The binder covers a patch of strands and adjoining loops on elongation factor 1-beta from Thermoprotei, where hydrophobic side chains lie beside charged ones. It is a nanobody, numbered sequentially along its chain, as is the target. Each structure and effect described here comes from computational prediction rather than measurement.

Target: MGKLVVIIKVFPKDININLDNLVETIRKNLPSYYEIKKYEKVPIAFGLSALVLSITMPEDVKGGTEELENLIRNLGEVSEVNVEYVSRI

Starting nanobody: QVQLVESGGGSVQAGGSLRLSCAASGRTFEIDANAWFRQAPGKERENVAVILYEGGIQYYAESVKGRFTISRDNAKNTVYLQMNSLKPEDTAVYYCAARVMRLSDGVELEEQYYWGQGTQVTVSS

Computed backbone of the complex, before any changes:
Amino acid sequence: MGKLVVIIKVFPKDININLDNLVETIRKNLPSYYEIKKYEKVPIAFGLSALVLSITMPEDVKGGTEELENLIRNLGEVSEVNVEYVSRI
Amino acid sequence: QVQLVESGGGSVQAGGSLRLSCAASGRTFEIDANAWFRQAPGKERENVAVILYEGGIQYYAESVKGRFTISRDNAKNTVYLQMNSLKPEDTAVYYCAARVMRLSDGVELEEQYYWGQGTQVTVSS
Repeated sequence: MGKLVVIIKVFPKDININLDNLVETIRKNLPSYYEIKKYEKVPIAFGLSALVLSITMPEDVKGGTEELENLIRNLGEVSEVNVEYVSRI
Repeated sequence: QVQLVESGGGSVQAGGSLRLSCAASGRTFEIDANAWFRQAPGKERENVAVILYEGGIQYYAESVKGRFTISRDNAKNTVYLQMNSLKPEDTAVYYCAARVMRLSDGVELEEQYYWGQGTQVTVSS
């Protein structure tokens, strides 16, 4: 039925976390109705990078993006997440 | 322009604590990240800790994780490094840094980094 695209920025917990490995950890810990369509590593400051994910989800998930945010935020390698953009597709 | 002044360095025995301060002055409203770096004699300067305005997020080098804490007081334009459980290996000159994002010629964002003069920390065994 209807789907959303969510652009979400993920800040790693630590300077040395491998962002490619972090994507796979996120993928393993998300319910299958969340699908990572692509990701980018974006520079932040002082040589550090964050992860930007494009994720599709059903538009009828109760609470919107709240579950997605919390699932990612609760991973041990994650410091914080910010939803940058949400759009119906 | 931004000027950074470090203070709080000195000598301490292993296991002790020090708190470094970094006061910023000038056009401080453009700062969006701060960091501490250190350089021991004969070694390259290394990143010790970073604090980002976005989310108040903090990063640490593995060698200091659990012992050092970076923090910021926005009202005072001051960044701190609390150093606990100090080891002789922590002996270095510590530099604070600030990152500013600004428009170049009105069309492109550019990073600008500012550095303090450094403060010596010496940890004896």

At the outset, the binder's A33, A35, F37, V50, A97, R99 and Y113 surround the target's loop residue F46. The binder's CDR2 lies across the target's F11 and reaches its P12–D14 stretch. Each candidate makes one change to the reference, the best design so far.

## Candidate 1

Problem: What does reversing a charge in CDR3 with R99→E do?

Solution: Predicted affinity holds about steady, so the reference stays. Glutamate still rests against the target's A45 and F46 but loses arginine's hydrogen bond to the I44 backbone. The binder's Y113 also loses its backbone bond, while its Y59 gains contact with I44. Neither bond appears essential.

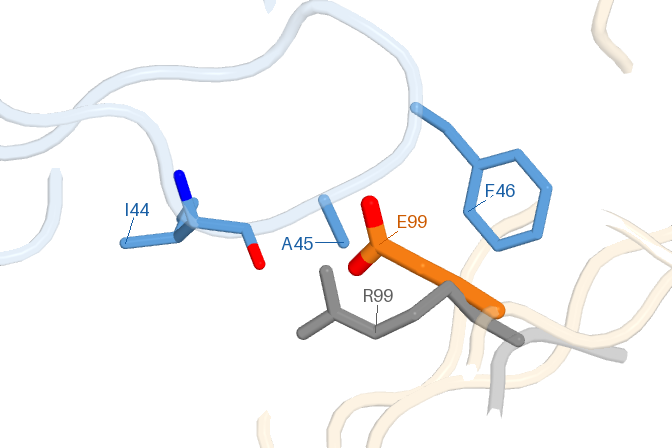
R99→E near the target's I44, A45 and F46, with the old side chain gray, the new one orange and target residues blue. Throughout, dashed lines are the polar contacts of just the one model drawn; the text counts only contacts that most of the models share.

## Candidate 2

Problem: How does I57→V, in CDR2, fare?

Solution: It is expected to make little difference and is not kept. Valine reaches the target's F11 and E80 just as isoleucine does, so the extra carbon seems dispensable.

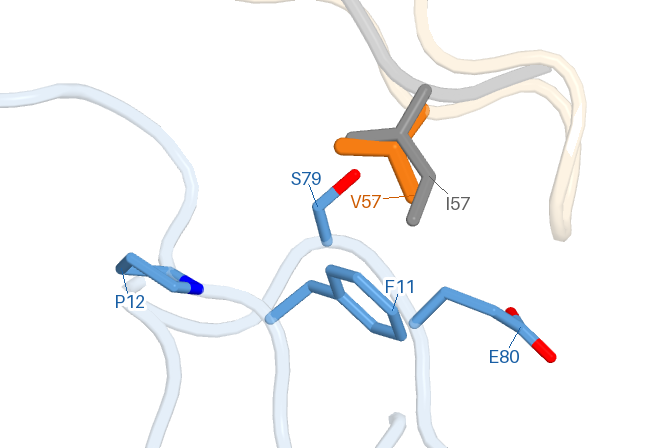
I57→V with the target's F11, P12, S79 and E80.

## Candidate 3

Problem: What follows when G55→N adds a side chain to CDR2?

Solution: Predicted affinity increases, and this becomes the reference. Glycine has no steady contact, whereas asparagine grazes the target's F11, and the binder's I57 now meets S79. So light a touch suggests that the benefit comes from how the loop settles.

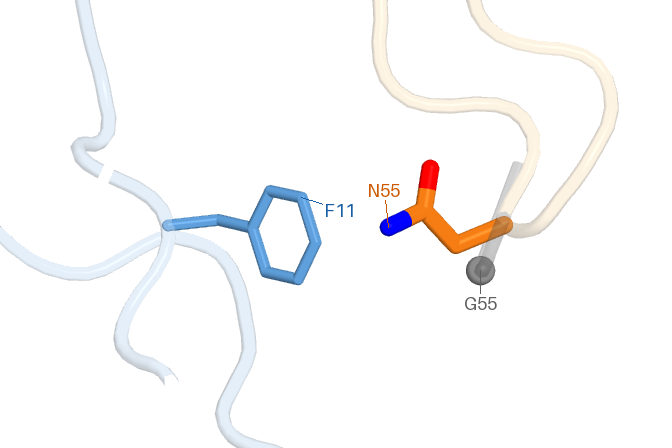
G55→N beside the target's F11.

## Candidate 4

Problem: What is the effect of Y59→R, in CDR2?

Solution: Predicted affinity decreases sharply, and no reliable pose emerges. Tyrosine hydrogen-bonds to the target's P12 backbone and lies against P12, K13, D14, I15 and L48. Arginine could in principle pair with D14, but probably cannot replace that broad ring.

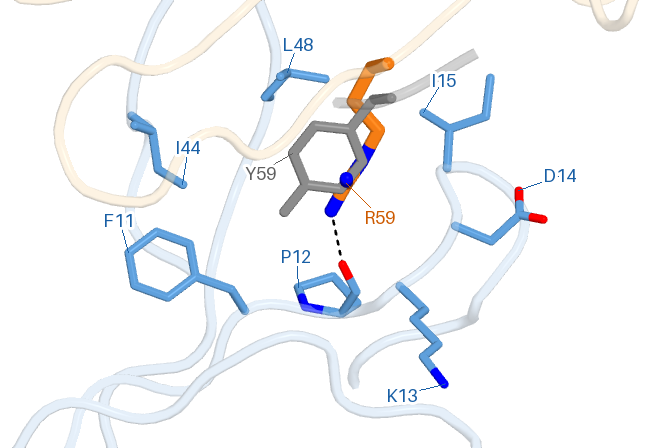
Y59→R with the target's P12–I15 stretch and L48.

## Candidate 5

Problem: How does a larger ring in CDR3, Y113→W, fare?

Solution: It is expected to hurt badly, leaving the binder's placement uncertain. Tyrosine touches the target's F46 and hydrogen-bonds to its backbone. Tryptophan lacks the hydroxyl and may be too bulky here.

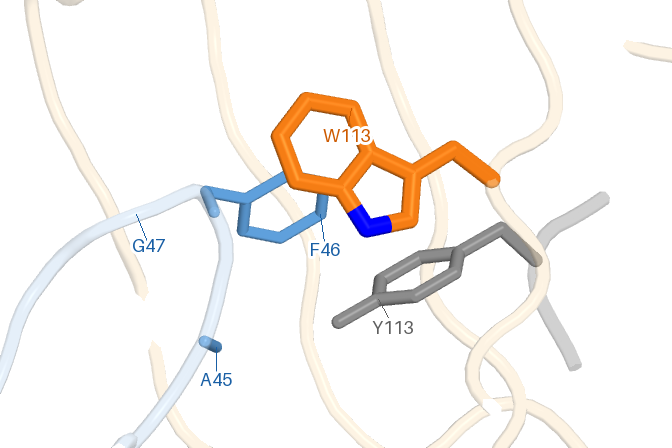
Y113→W near the target's A45, F46 and G47.

## Candidate 6

Problem: What happens with A35→L, in CDR1?

Solution: A large decrease in affinity is predicted, with no dependable pose. Alanine's methyl group sits directly against the target's F46, so leucine probably takes space that the ring needs.

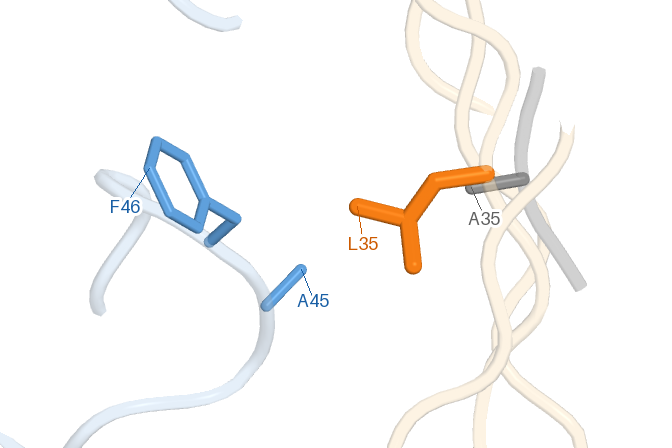
A35→L with the target's A45 and F46.

## Candidate 7

Problem: What about an aromatic at the same position, A35→W?

Solution: This too is expected to hurt greatly, and again the complex cannot be confidently modelled. Both replacements are hydrophobic and larger than alanine, which points to a lack of room against the target's F46.

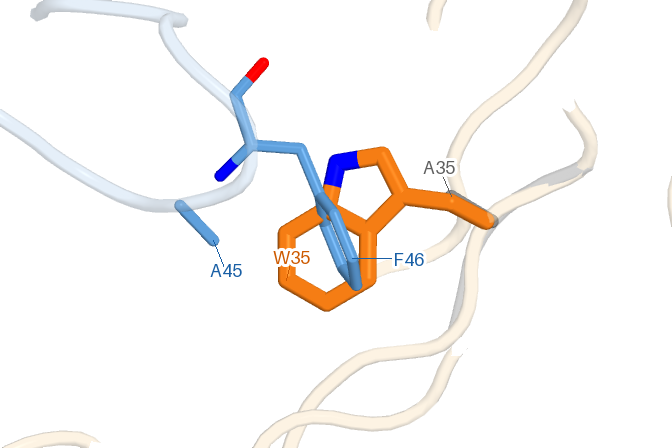
A35→W laid onto the earlier design's pose, near the target's A45 and F46.

## Candidate 8

Problem: What does removing a CDR2 charge with E54→S do?

Solution: Predicted affinity decreases. In the reference, glutamate only brushes the target's F11 and N82, and the shorter serine makes no steady contact. Glutamate's charge may also matter, since it pairs with the target's K9 in the starting design.

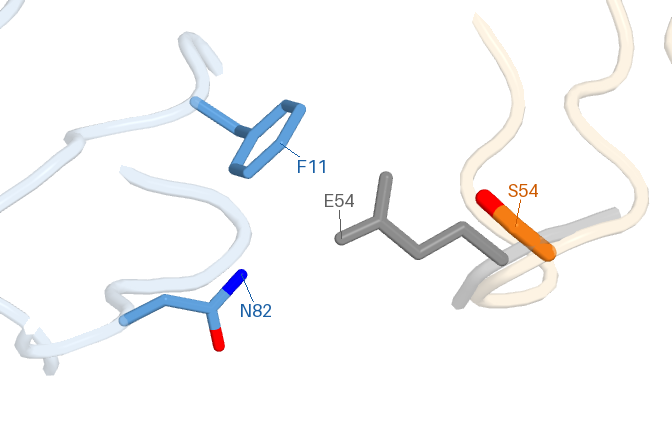
E54→S near the target's F11 and N82.

## Candidate 9

Problem: And if that charge is reversed, with E54→R?

Solution: The change is expected to hurt severely. Arginine finds no steady partner, and the binder's L52 leaves the target's F11, although the binder's N47 gains contact with I15. Repulsion from the target's K9 would explain why a positive residue fares worse than a neutral one.

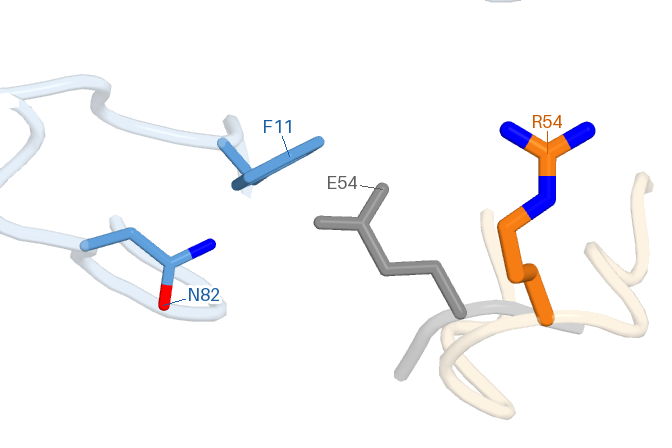
E54→R near the target's F11 and N82.

## Candidate 10

Problem: How does V50→F, in CDR2, alter the interface?

Solution: It is expected to help and joins N55 in the reference. Phenylalanine keeps valine's contacts with the target's F46 and L48 and also reaches I15, plausibly filling a hydrophobic gap. The binder's E54 regains its salt bridge to K9, while its Y59 loses packing with P12 and its Y113 loses the bond to F46.

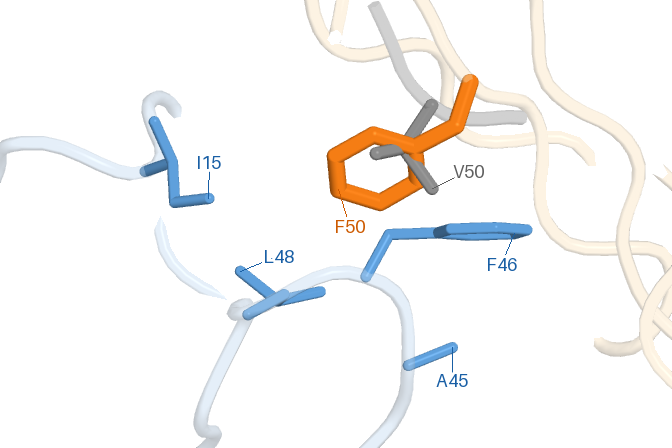
V50→F among the target's I15, A45, F46 and L48.

## Candidate 11

Problem: What comes of placing an acid in CDR3 with Y113→E?

Solution: Predicted affinity decreases. Tyrosine leans on the target's F46, while glutamate hardly reaches it. A charge beside this nonpolar ring may be unfavorable.

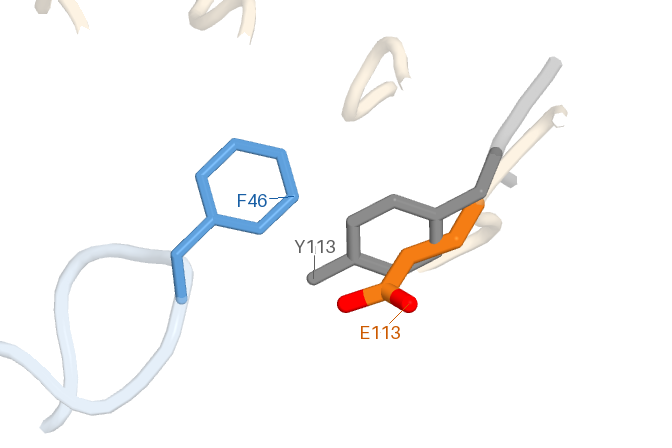
Y113→E beside the target's F46.

## Candidate 12

Problem: What does a ring in CDR2, N55→F, contribute?

Solution: Predicted affinity is about level, so asparagine stays. Where asparagine skims the target's F11, phenylalanine presses against F11, E80 and N82, but the binder's I57 loses S79. The gains and the loss may cancel.

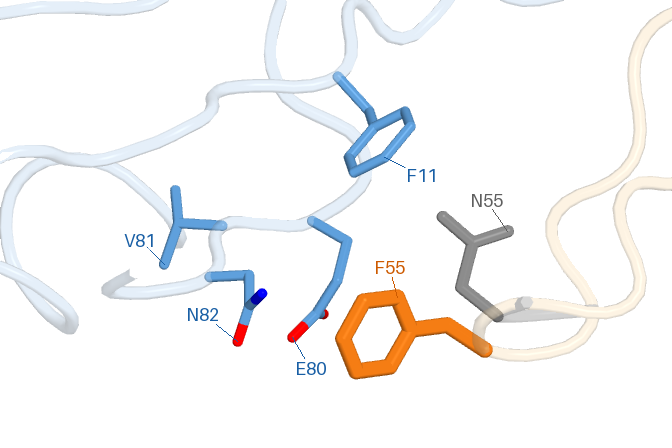
N55→F with the target's F11, E80, V81 and N82.

## Candidate 13

Problem: How does a small hydrophobic residue, Y113→V, compare?

Solution: Predicted affinity increases, and the reference now carries N55, F50 and V113. Valine gives up tyrosine's contact with the target's F46 and makes no steady new one, so contacts do not explain the gain. Taken with tryptophan and glutamate, it suggests that this position prefers something compact and uncharged.

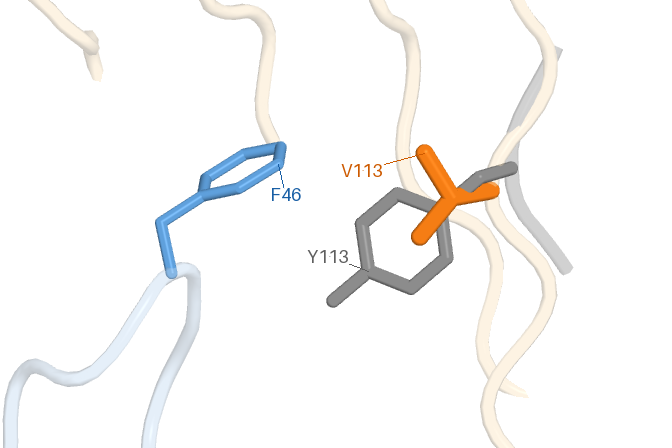
Y113→V near the target's F46.

## Candidate 14

Problem: What does the polar substitution F50→N do?

Solution: A steep decrease in affinity is predicted. Asparagine keeps the target's L48 but loses I15 and F46. The binder's Y59 picks up P12 and I15, and its V113 meets F46, yet these apparently cannot offset swapping a ring for an amide in hydrophobic surroundings.

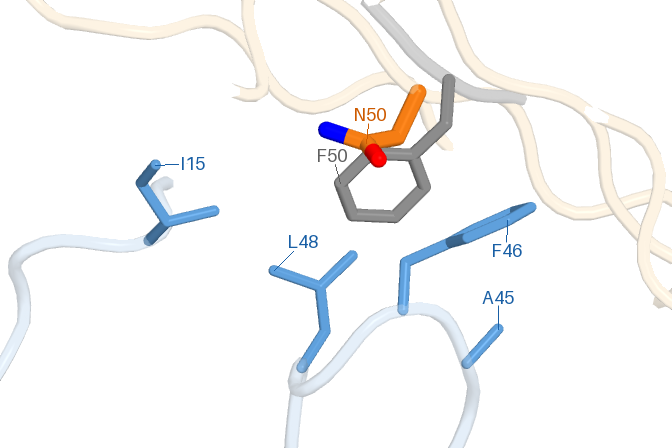
F50→N among the target's I15, A45, F46 and L48.

## Candidate 15

Problem: What follows from I57→Y, in CDR2?

Solution: It is expected to hurt considerably. Tyrosine keeps the target's F11 and S79, adds L48 and hydrogen-bonds to the P12 backbone. However, the binder's Y59 loses its own bond to P12 and its contact with D14, and the binder's F50 loses I15. The newcomer seems to displace better-placed neighbors.

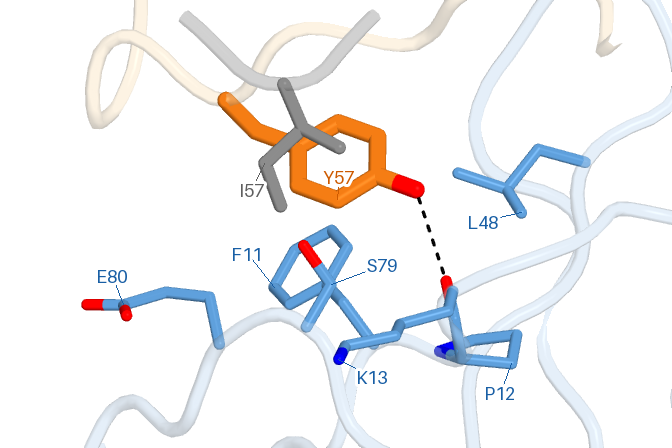
I57→Y with the target's F11, P12, L48 and S79.

## Candidate 16

Problem: What difference does one hydroxyl make in F50→Y?

Solution: Predicted affinity decreases greatly. The ring still meets the target's I15 and F46 but loses L48, while the binder's Y59 gains I15. The hydroxyl probably crowds this nonpolar site or is buried without a partner.

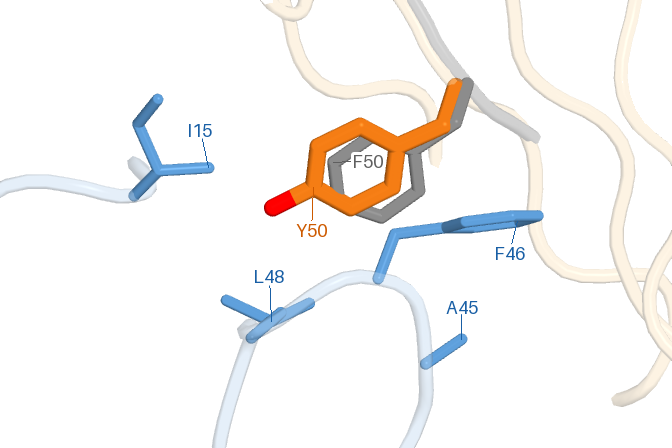
F50→Y among the target's I15, A45, F46 and L48.

## Candidate 17

Problem: What is the effect of E110→I, in CDR3?

Solution: It is expected to be roughly neutral and is not kept. Neither side chain makes steady contact with the target, which likely explains the indifference.

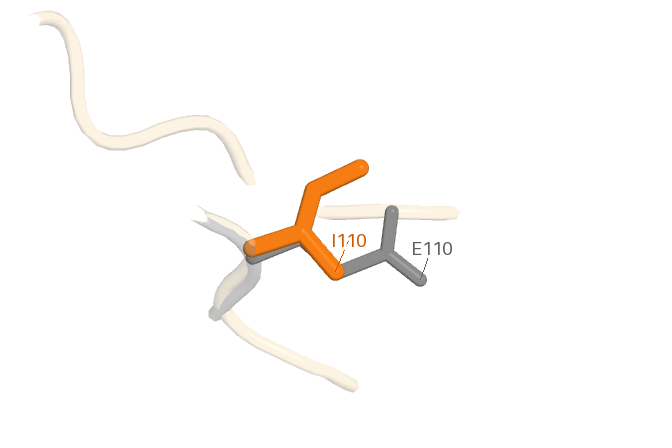
E110→I, with no target residue close enough to be drawn.

## Candidate 18

Problem: How does restoring the original residue, F50→V, turn out?

Solution: It is expected to hurt substantially. Valine retains the target's F46 and L48 but misses I15, and the binder's E54 loses its salt bridge to K9. The binder's N47 gains a bond to the F46 backbone and its Y59 meets I15, evidently without compensating. Of the residues tried at 50, only phenylalanine spans I15, F46 and L48.

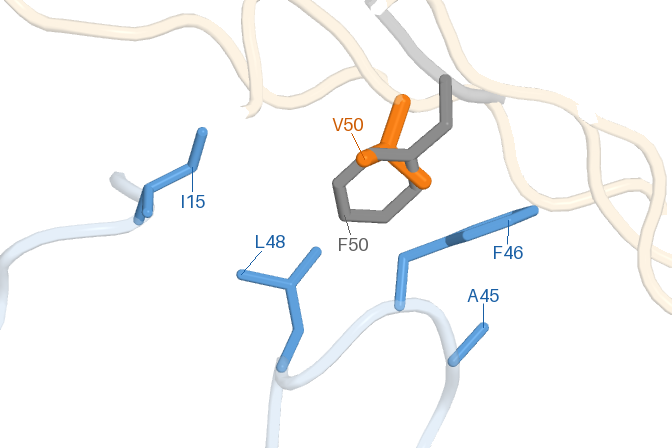
F50→V among the target's I15, A45, F46 and L48.

## Candidate 19

Problem: What does an aliphatic side chain do in N55→L?

Solution: Predicted affinity decreases heavily. Leucine turns a light touch on the target's F11 into firmer contact with F11 and E80, while the binder's I57 loses S79. Phenylalanine causes the same loss without a penalty, albeit in an earlier reference, so contacts leave this result unexplained.

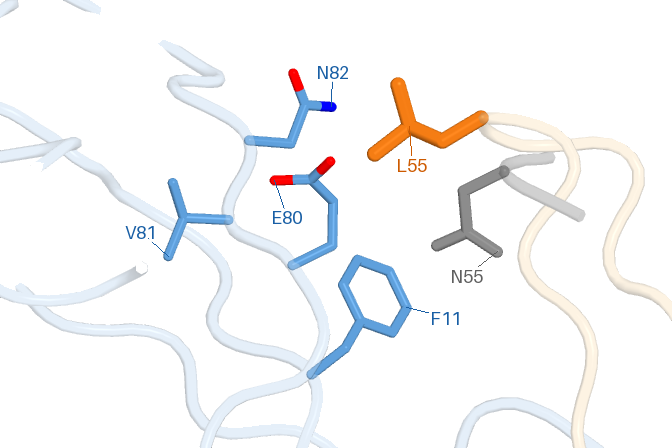
N55→L with the target's F11, E80, V81 and N82.

## The final design

Candidate 13 is the best overall. It carries G55→N, V50→F and Y113→V, and its predicted affinity is far above the starting design's, with a confidently modelled interface.

Final nanobody: QVQLVESGGGSVQAGGSLRLSCAASGRTFEIDANAWFRQAPGKERENVAFILYENGIQYYAESVKGRFTISRDNAKNTVYLQMNSLKPEDTAVYYCAARVMRLSDGVELEEQVYWGQGTQVTVSS

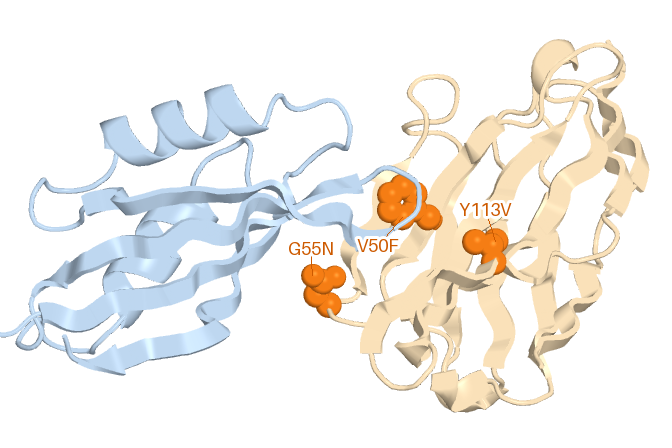
The final complex, with the target pale blue, the binder pale orange and side chains that differ from the start as orange spheres.

## What the target wants

The predictions favor a close-fitting pocket for the target's F46, lined by the binder's A33, A35, F37, F50, A97 and R99. Position 35 should stay small, and 50 does best with phenylalanine, which also reaches the target's I15 and L48. Position 99 tolerates either charge tried, while 113 prefers compact valine to a ring or an acid.

Around the target's F11, they favor the binder's L52 as it stands, a modest branched side chain at 57 and glutamate at 54, facing the target's K9. Asparagine suits binder position 55, where phenylalanine is tolerated but leucine is not. Tyrosine at 59 holds the target's P12 backbone and neighboring loop.

The predictions argue against bulk at binder positions 35, 57 and 113, polar groups at 50, and arginine at 54 or 59. An added contact is no guarantee of higher predicted affinity, especially when it displaces an existing one.